Fitting an antibody to an acidic helical surface

A protein surface rich in glutamate is chemically awkward to cover. Its carboxylates are well solvated, and a binder that displaces their water must offer charges or hydrogen bonds in return, while also fitting the nonpolar side chains between them. The site studied here, on a cytosolic protein from Bacilli (possibly a single domain of it), posed this problem: acidic helices lay beside loops bearing methionine and valine. All structures and outcomes below were computed, and none was checked by experiment.

Target sequence: MKTFYDVQQLLKRFGMIVYTGNRLGDLELMEEELQEIYEMKMLEQDNYLVAKMILRNEISRERDKHESNN

Starting antibody Fv: VH: QVQLQESGPGLVKPSETLSLTCTVSGGSVSNAKLTWIRQPPGKGLEWIGYIVHGKNPKYNPSLKSRVTISVDTSKSQFSLKLSSVTAADTAVYYCATRILELGGGYVRKDVWGHGTTVTVSS VL: DIQMTQSPSSVSASVGDRVTITCRASQGIRSYLAWYQQKPGKAPKLLIYAASYLQSGVPSRFSGSGSGTDFTLTISSLQPEDFATYYCQQKYNGPVTFGQGTKVEIK

This is the structural model for those sequences.
């Protein structure tokens, strides 16, 4: 688990295909789904913590874009 | 196809313990959020709590002192016990779970039981 | 605990009308909001998850929007089978909580 692509591939294994015109909304959905998979014991803690950090970084970058473009 | 069915007594006396069982067929109880929700007559939905097998349950703070949720993996069942019941505990009780399948294509498939009515009365 | 407040409590509308239901969270919940439909004698059915994502098999006349504290469910053209009570639900933090419900009646 190293990249945002790896997180996308992980979520795809659970049939989670997320694509809209709202990238921030898509990222927040991915975060919610990742937490659910972890809580159901379908993901080891180390992988969860890394994937969560990757998602939080992507969300932060996307929020900064929205603030800059406003 | 995963199905959930609630079972237990429909009538419980005040001060006694309400005990319900949810039987899961066509799926596993081991990797699921096994949830109880209730609805008093003519009122809204109230989350009671959930358990994931092998973890501590999570309960609604308003019920926490009276509620126990547990799992029996050998029977594919999970249960609700609510102690010291009053008329306020009269409701339809639902069990529910979220289903995830690797490579199965089921995203956000929430499965609910049909509900079972429990009346608390003398 | 995060309280969820729905409005209106009920709405009377005609077939073909646009119906809007709102849900307000007592604190920010990002987009961690679901909408459920419940018909009499039936278990709730998931319509919308993560505020704006349509559940599989749900008609496209249903849509959700909002983030943070203010959320909206819209039925773009009300159909007879849309008679139901609608609930919002948050799973962001603390105990899972539902709104009080909004009953949709055909005039």

Binder residues are marked HC for the heavy chain or LC for the light chain, and unmarked residues belong to the target. Numbering runs sequentially along each chain and follows no antibody convention. Each mutant was built from and compared with the working design, the best obtained up to that point.

1. The first mutant had asparagine in place of LC Tyr53, in CDR-L2. The tyrosine had rested against Val18, Thr20, Gly25, Asp26 and Leu29, hydrogen bonding to the Asp26 side chain and the backbone of Gly25 and Asp26. The substitution severely compromised predicted affinity and was dropped. The complex could not be modelled reliably, so the new contacts were unknown, but asparagine was plausibly too short to span this patch.

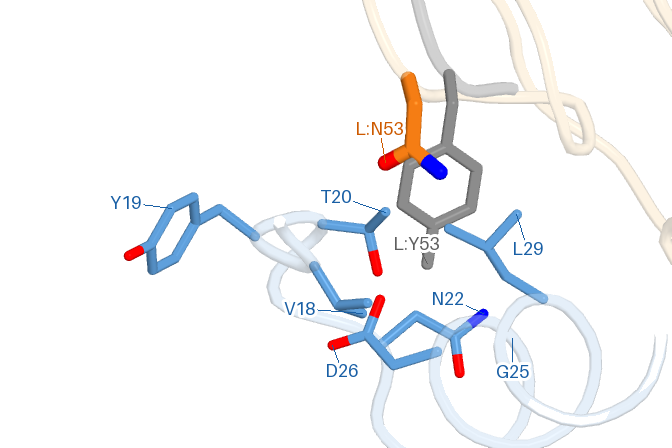
Asparagine in place of LC Tyr53 near Val18, Gly25, Asp26 and Leu29, with the old side chain gray, the new one orange and target residues blue. In every panel, a dashed line is a polar contact in that particular model; the text goes by what most predictions agree on, which may be fewer bonds.

2. Next came leucine in place of LC Tyr53, the same ring that had stretched across Leu29 toward Gly25 and Asp26. The predicted outcome for engagement of the target was a loss, and tyrosine stayed. Again no dependable placement emerged. Leucine offered nonpolar surface, which may explain why it cost less than asparagine, but it too was short and had no side-chain hydrogen bond donor.

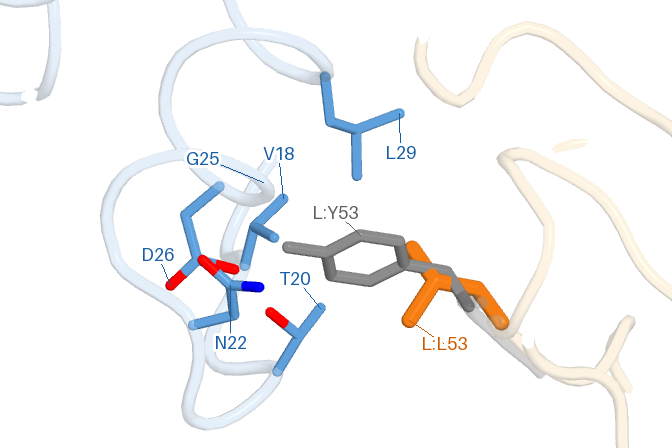
Leucine in place of LC Tyr53, with Val18, Thr20, Gly25, Asp26 and Leu29.

3. This mutant carried tyrosine in place of HC Gly105, a CDR-H3 residue with no consistent contact with the target. In silico, the substitution raised affinity, and the mutant became the working design. The tyrosine made no lasting contact either, so the contacts did not explain the gain. Replacing glycine restricts the backbone, and it may have steadied the loop.

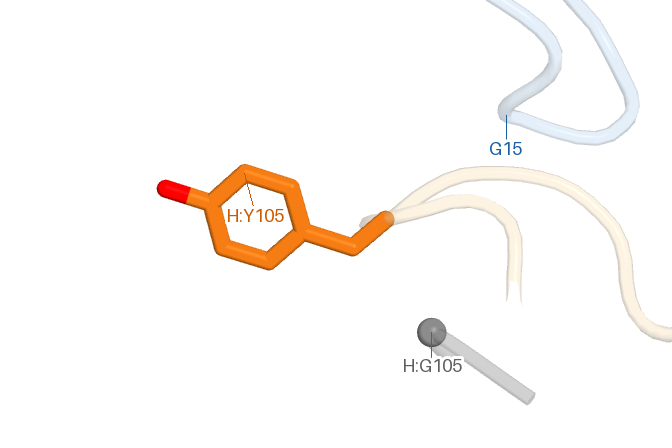
Tyrosine in place of HC Gly105 near Gly15, with the old binder overlaid on the new pose.

4. Arginine was put in place of HC Glu101, in CDR-H3, where the glutamate had only grazed Phe14. The modelled effect on binding was probably a wash, and the working design stood. Arginine brushed Arg13 and Phe14, while HC Leu100 lost contact with Phe14. Reversing a charge might be expected to help against an acidic target, but this position apparently lay too far from the carboxylates to benefit.

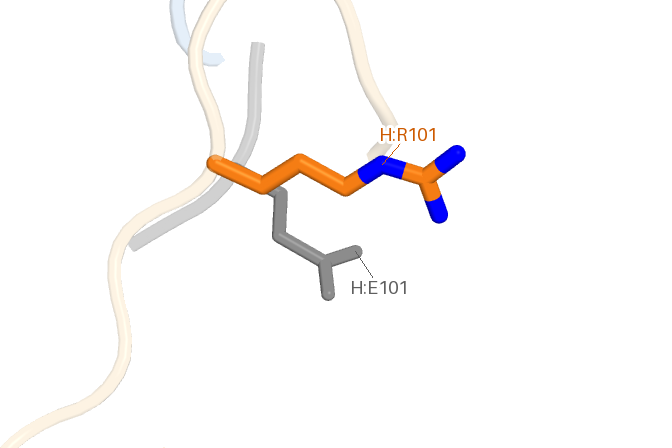
Arginine in place of HC Glu101, with no target residue near enough to be drawn.

5. The next mutant had isoleucine in place of HC Leu102, a CDR-H3 side chain that had leaned against Arg13 and Phe14. The variant was predicted to lose affinity and was set aside. Isoleucine kept no regular contact, and HC Leu100 also parted from Phe14. The isomers are similarly hydrophobic, so shape was the likely cause: branching next to the backbone changes both the reach of a side chain and the loop conformations it allows.

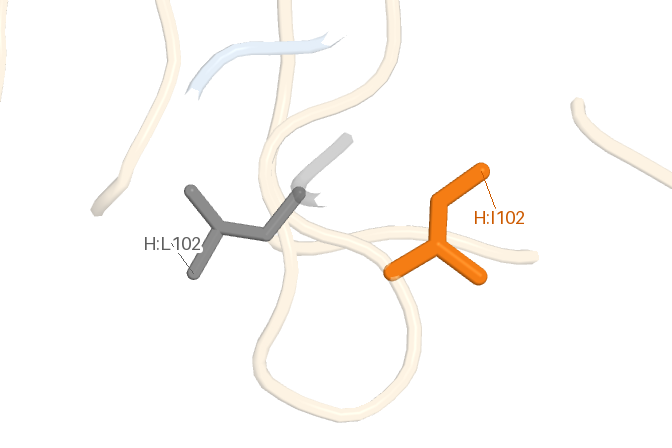
Isoleucine in place of HC Leu102, with the old binder overlaid on the new pose and no target residue close enough to show.

6. Valine was tried in place of HC Arg108, in CDR-H3, which had formed salt bridges with Glu32 and Glu33. The mutation sharply compromised predicted affinity, so arginine was retained. No trustworthy structure of the complex was obtained. A short hydrocarbon side chain could neither reach nor neutralize those glutamates, which probably left the middle of the acidic helix short of a partner.

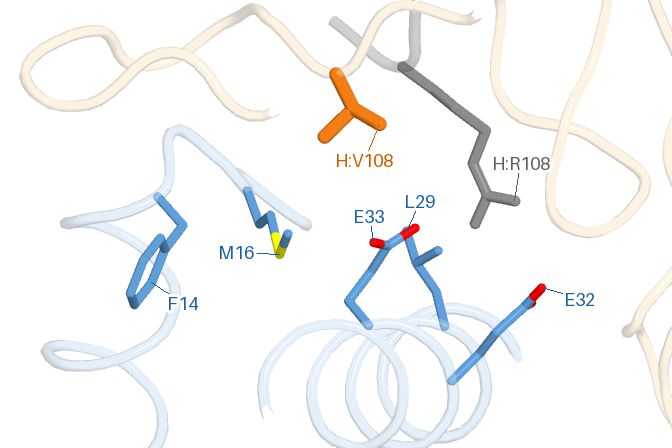
Valine in place of HC Arg108, with Phe14, Met16, Leu29, Glu32 and Glu33.

7. This mutant had histidine in place of HC Tyr50, a CDR-H2 residue in marginal contact with Glu39. The computed outcome for engagement was essentially no change, and the substitution was not kept. Histidine made no persistent contact, and HC Leu100 slipped off Phe14. The tyrosine had evidently contributed little that a smaller ring would forfeit.

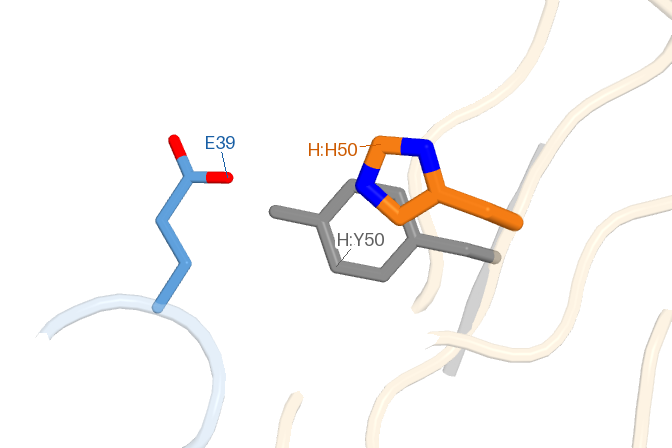
Histidine in place of HC Tyr50, beside Glu39.

8. Leucine was introduced in place of HC Gly103, whose backbone in CDR-H3 had hydrogen bonded to the backbone of Arg13. In silico, the substitution lowered affinity, and glycine remained. That bond vanished with no stable contact to replace it; HC Leu102 also left Phe14, and LC Tyr53 lost its bond to the Gly25 backbone. Glycine probably allowed a turn or close approach that leucine could not. As a comparison with HC position 105 showed, neighboring glycines need not play the same role.

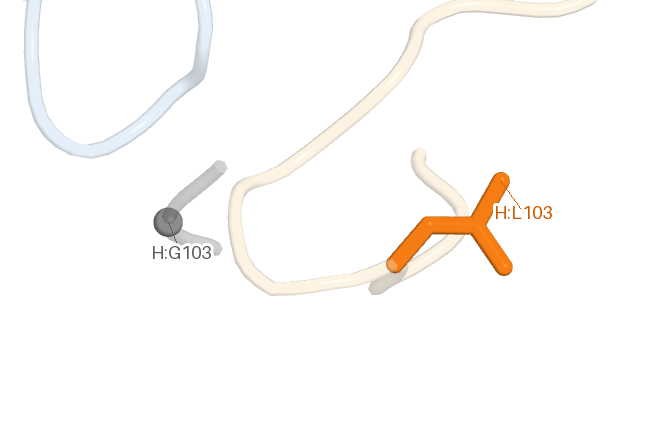
Leucine in place of HC Gly103, with the old binder overlaid on the new pose and no target residue within drawing range.

9. The next mutant had phenylalanine in place of LC Tyr32, in CDR-L1. The tyrosine had lain against Glu31 and Glu32 and hydrogen bonded to Glu31. The modelled effect on binding was a large probable improvement, and this became the working design. Phenylalanine gave up the hydrogen bond but covered Glu31, Glu32 and now Gln35. Elsewhere, HC Tyr106 settled against Val18 and Leu29, and LC Arg30 against Glu31. Losing the hydroxyl may have let the ring sit closer to the methylene groups of the helix side chains, allowing both chains to fit more snugly.

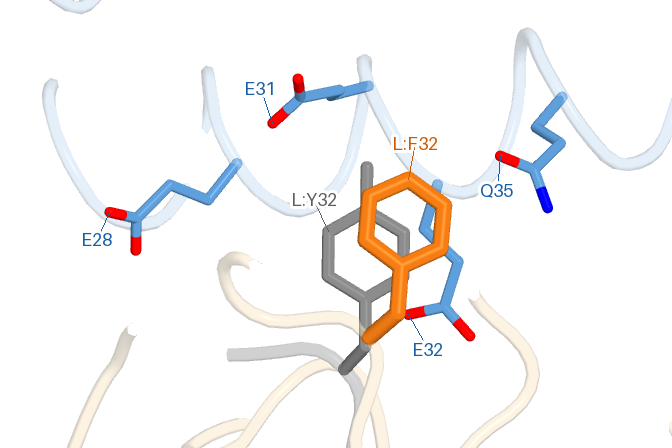
Phenylalanine in place of LC Tyr32, with Glu28, Glu31, Glu32 and Gln35.

10. Lysine was put in place of HC Arg98, in CDR-H3, which in the working design formed a salt bridge with Glu33. The variant was predicted to lose a great deal of affinity and was discarded. Lysine paired with Glu36 instead. HC Tyr106 lost its hydrogen bond to Glu33 and its contacts with Val18 and Leu29, although LC Tyr53 gained contact with Thr20. Since charge was conserved, the reach and flat guanidinium group of arginine probably mattered for organizing the loop around Glu33.

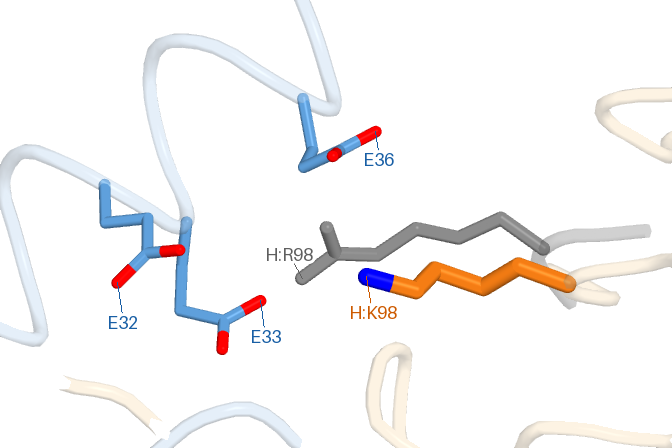
Lysine in place of HC Arg98, with Glu32, Glu33 and Glu36.

11. This mutant carried asparagine in place of LC Ala50, in CDR-L2. The alanine had touched Leu29 and hydrogen bonded to Glu32 through its backbone. The mutation boosted predicted affinity and was carried into the working design. Asparagine still touched Leu29 and bonded to Glu32, and it added hydrogen bonds to the backbone of Glu28 and Leu29. A compact amide seemed well matched to this close approach to the helix, even though LC Ser31 lost its bond to Glu28.

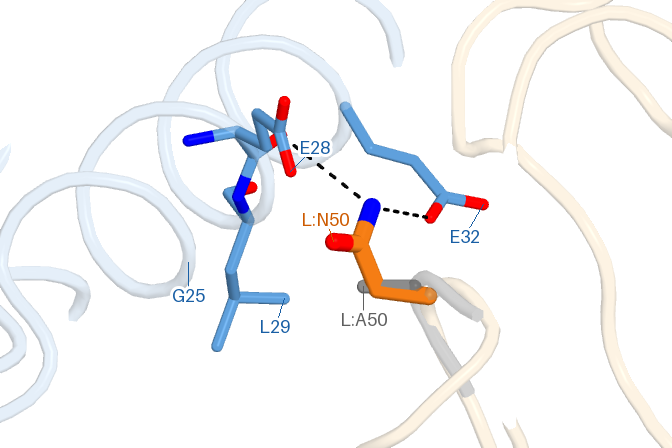
Asparagine in place of LC Ala50, with Gly25, Glu28, Leu29 and Glu32.

12. Aspartate was tried in place of HC Val52, a CDR-H2 residue resting on Met40. The predicted outcome for engagement was a loss, and valine was kept. Aspartate touched both Met40 and Lys41 but formed no salt bridge, and HC Lys55 came away from Lys41. Setting an unpaired carboxylate against methionine probably carried a desolvation cost.

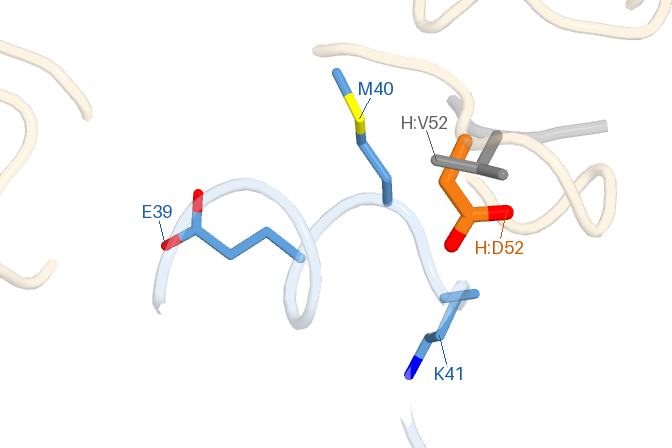
Aspartate in place of HC Val52, with Glu39, Met40 and Lys41.

13. The next mutant had arginine in place of LC Asn50, which had touched Leu29 and hydrogen bonded to Glu32 and the backbone of Glu28 and Leu29. In silico, the substitution lowered affinity greatly, and asparagine stayed. The modelled arrangement was too uncertain to interpret. Although glutamates lay nearby, a space that accepted alanine and asparagine was probably too tight for arginine.

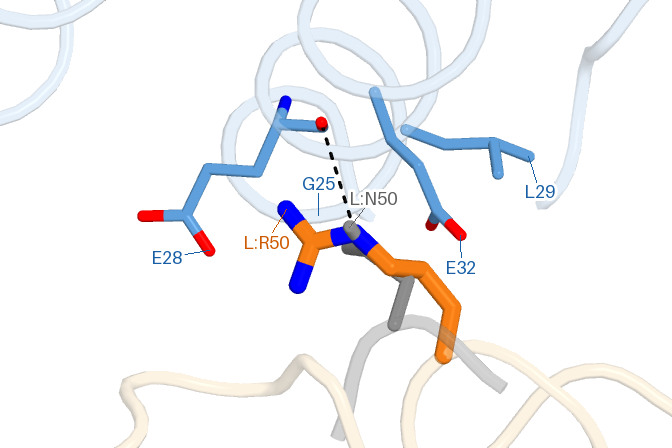
Arginine in place of LC Asn50, with Gly25, Glu28, Leu29 and Glu32.

14. Glycine was put in place of HC Lys55, in CDR-H2, which had lain alongside Lys41. The modelled effect on binding was again a probable wash, leaving the working design unchanged. Glycine only skimmed Lys41. Contact between these like-charged side chains had presumably been worth little.

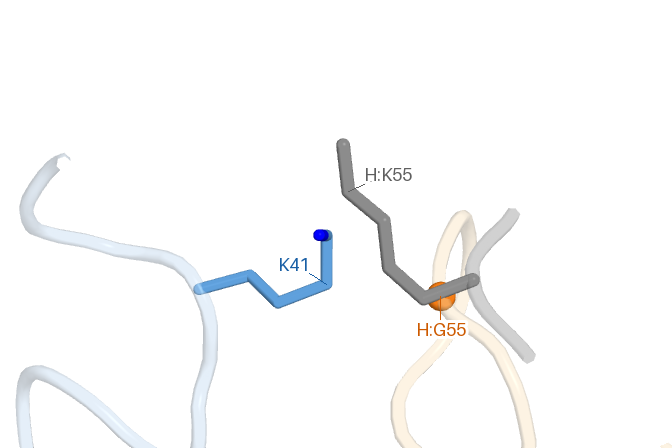
Glycine in place of HC Lys55, beside Lys41.

15. This mutant had alanine in place of HC Arg98, the salt-bridge partner of Glu33. The variant was predicted to lose affinity and was not adopted. Alanine made only glancing contact with Glu36 and Met40, while HC Leu100 left Met40, HC Leu102 left Phe14 and HC Tyr106 left Val18. As with lysine, the disruption spread along CDR-H3, suggesting that arginine supported the whole loop. Alanine cost less than lysine had, though in a different working design, and the contacts did not establish why.

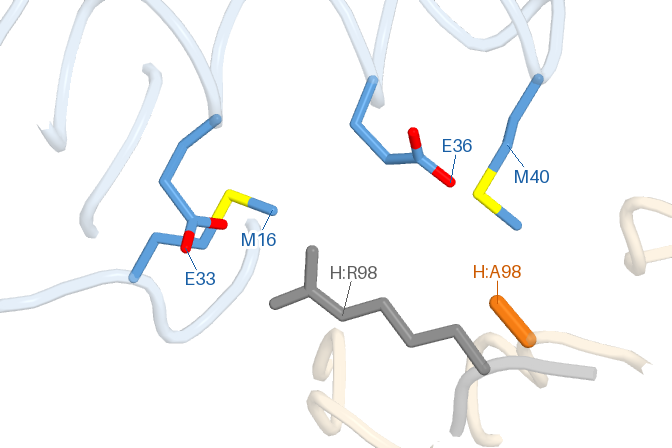
Alanine in place of HC Arg98, with Met16, Glu33, Glu36 and Met40.

16. Lysine was introduced in place of LC Tyr53, which by then touched Gly25 and Leu29 and hydrogen bonded to Asp26 and the backbone of Gly25 and Asp26. The mutation largely spared predicted affinity, but the working design kept tyrosine. Lysine retained the contact and backbone bond with Gly25, lost those with Asp26 and Leu29, and HC Asn31 moved off Met42. Unlike asparagine or leucine, lysine may have been long enough to deliver a donor to Gly25. The substitutions adopted since those earlier mutants could also have made the position more forgiving.

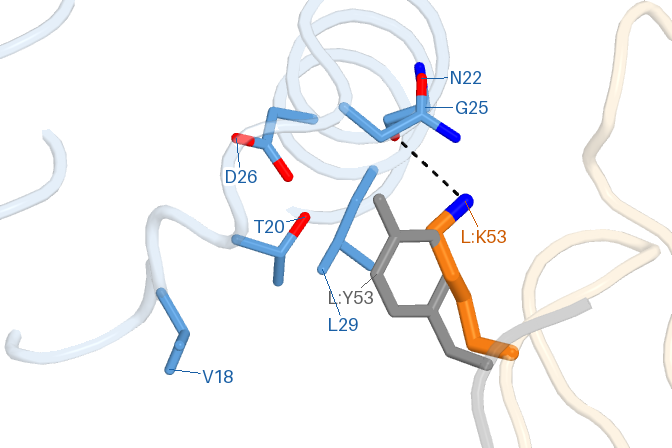
Lysine in place of LC Tyr53, with Val18, Thr20, Gly25, Asp26 and Leu29.

The best design overall was mutant 11, combining tyrosine in place of HC Gly105, phenylalanine in place of LC Tyr32 and asparagine in place of LC Ala50. Its predicted binding was far better than that of the starting antibody, and its interface was modelled with confidence.

Final design: VH: QVQLQESGPGLVKPSETLSLTCTVSGGSVSNAKLTWIRQPPGKGLEWIGYIVHGKNPKYNPSLKSRVTISVDTSKSQFSLKLSSVTAADTAVYYCATRILELGGYYVRKDVWGHGTTVTVSS VL: DIQMTQSPSSVSASVGDRVTITCRASQGIRSFLAWYQQKPGKAPKLLIYNASYLQSGVPSRFSGSGSGTDFTLTISSLQPEDFATYYCQQKYNGPVTFGQGTKVEIK

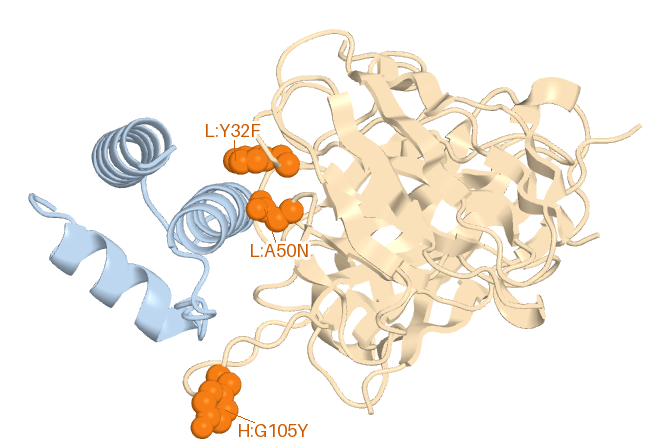
The whole final complex, with the target pale blue, the binder pale orange and the side chains that differ from the start as orange spheres.

For this target, the predictions favored arginines at HC 98 and HC 108, both paired with Glu33. Along the same helix they favored an aromatic ring without a hydroxyl at LC 32, over Glu31, Glu32 and Gln35, and a small amide at LC 50, beside Glu28 and Leu29. LC 53 appeared to need a long side chain able to donate a hydrogen bond to Gly25. Nonpolar patches were suited by HC Leu102 at Phe14 and HC Val52 at Met40, with HC Leu100 and HC Tyr106 also in contact but untested. Within CDR-H3, glycine was preferred at HC 103 and tyrosine at HC 105, whereas HC 50, 55 and 101 tolerated the substitutions tried.

The predictions argued against replacing either arginine, even with lysine at HC 98, and against shortening LC 53, crowding LC 50, putting isoleucine at HC 102 or setting a carboxylate against Met40. Despite the acidity of the site, they favored positive charge only where its reach and shape fitted.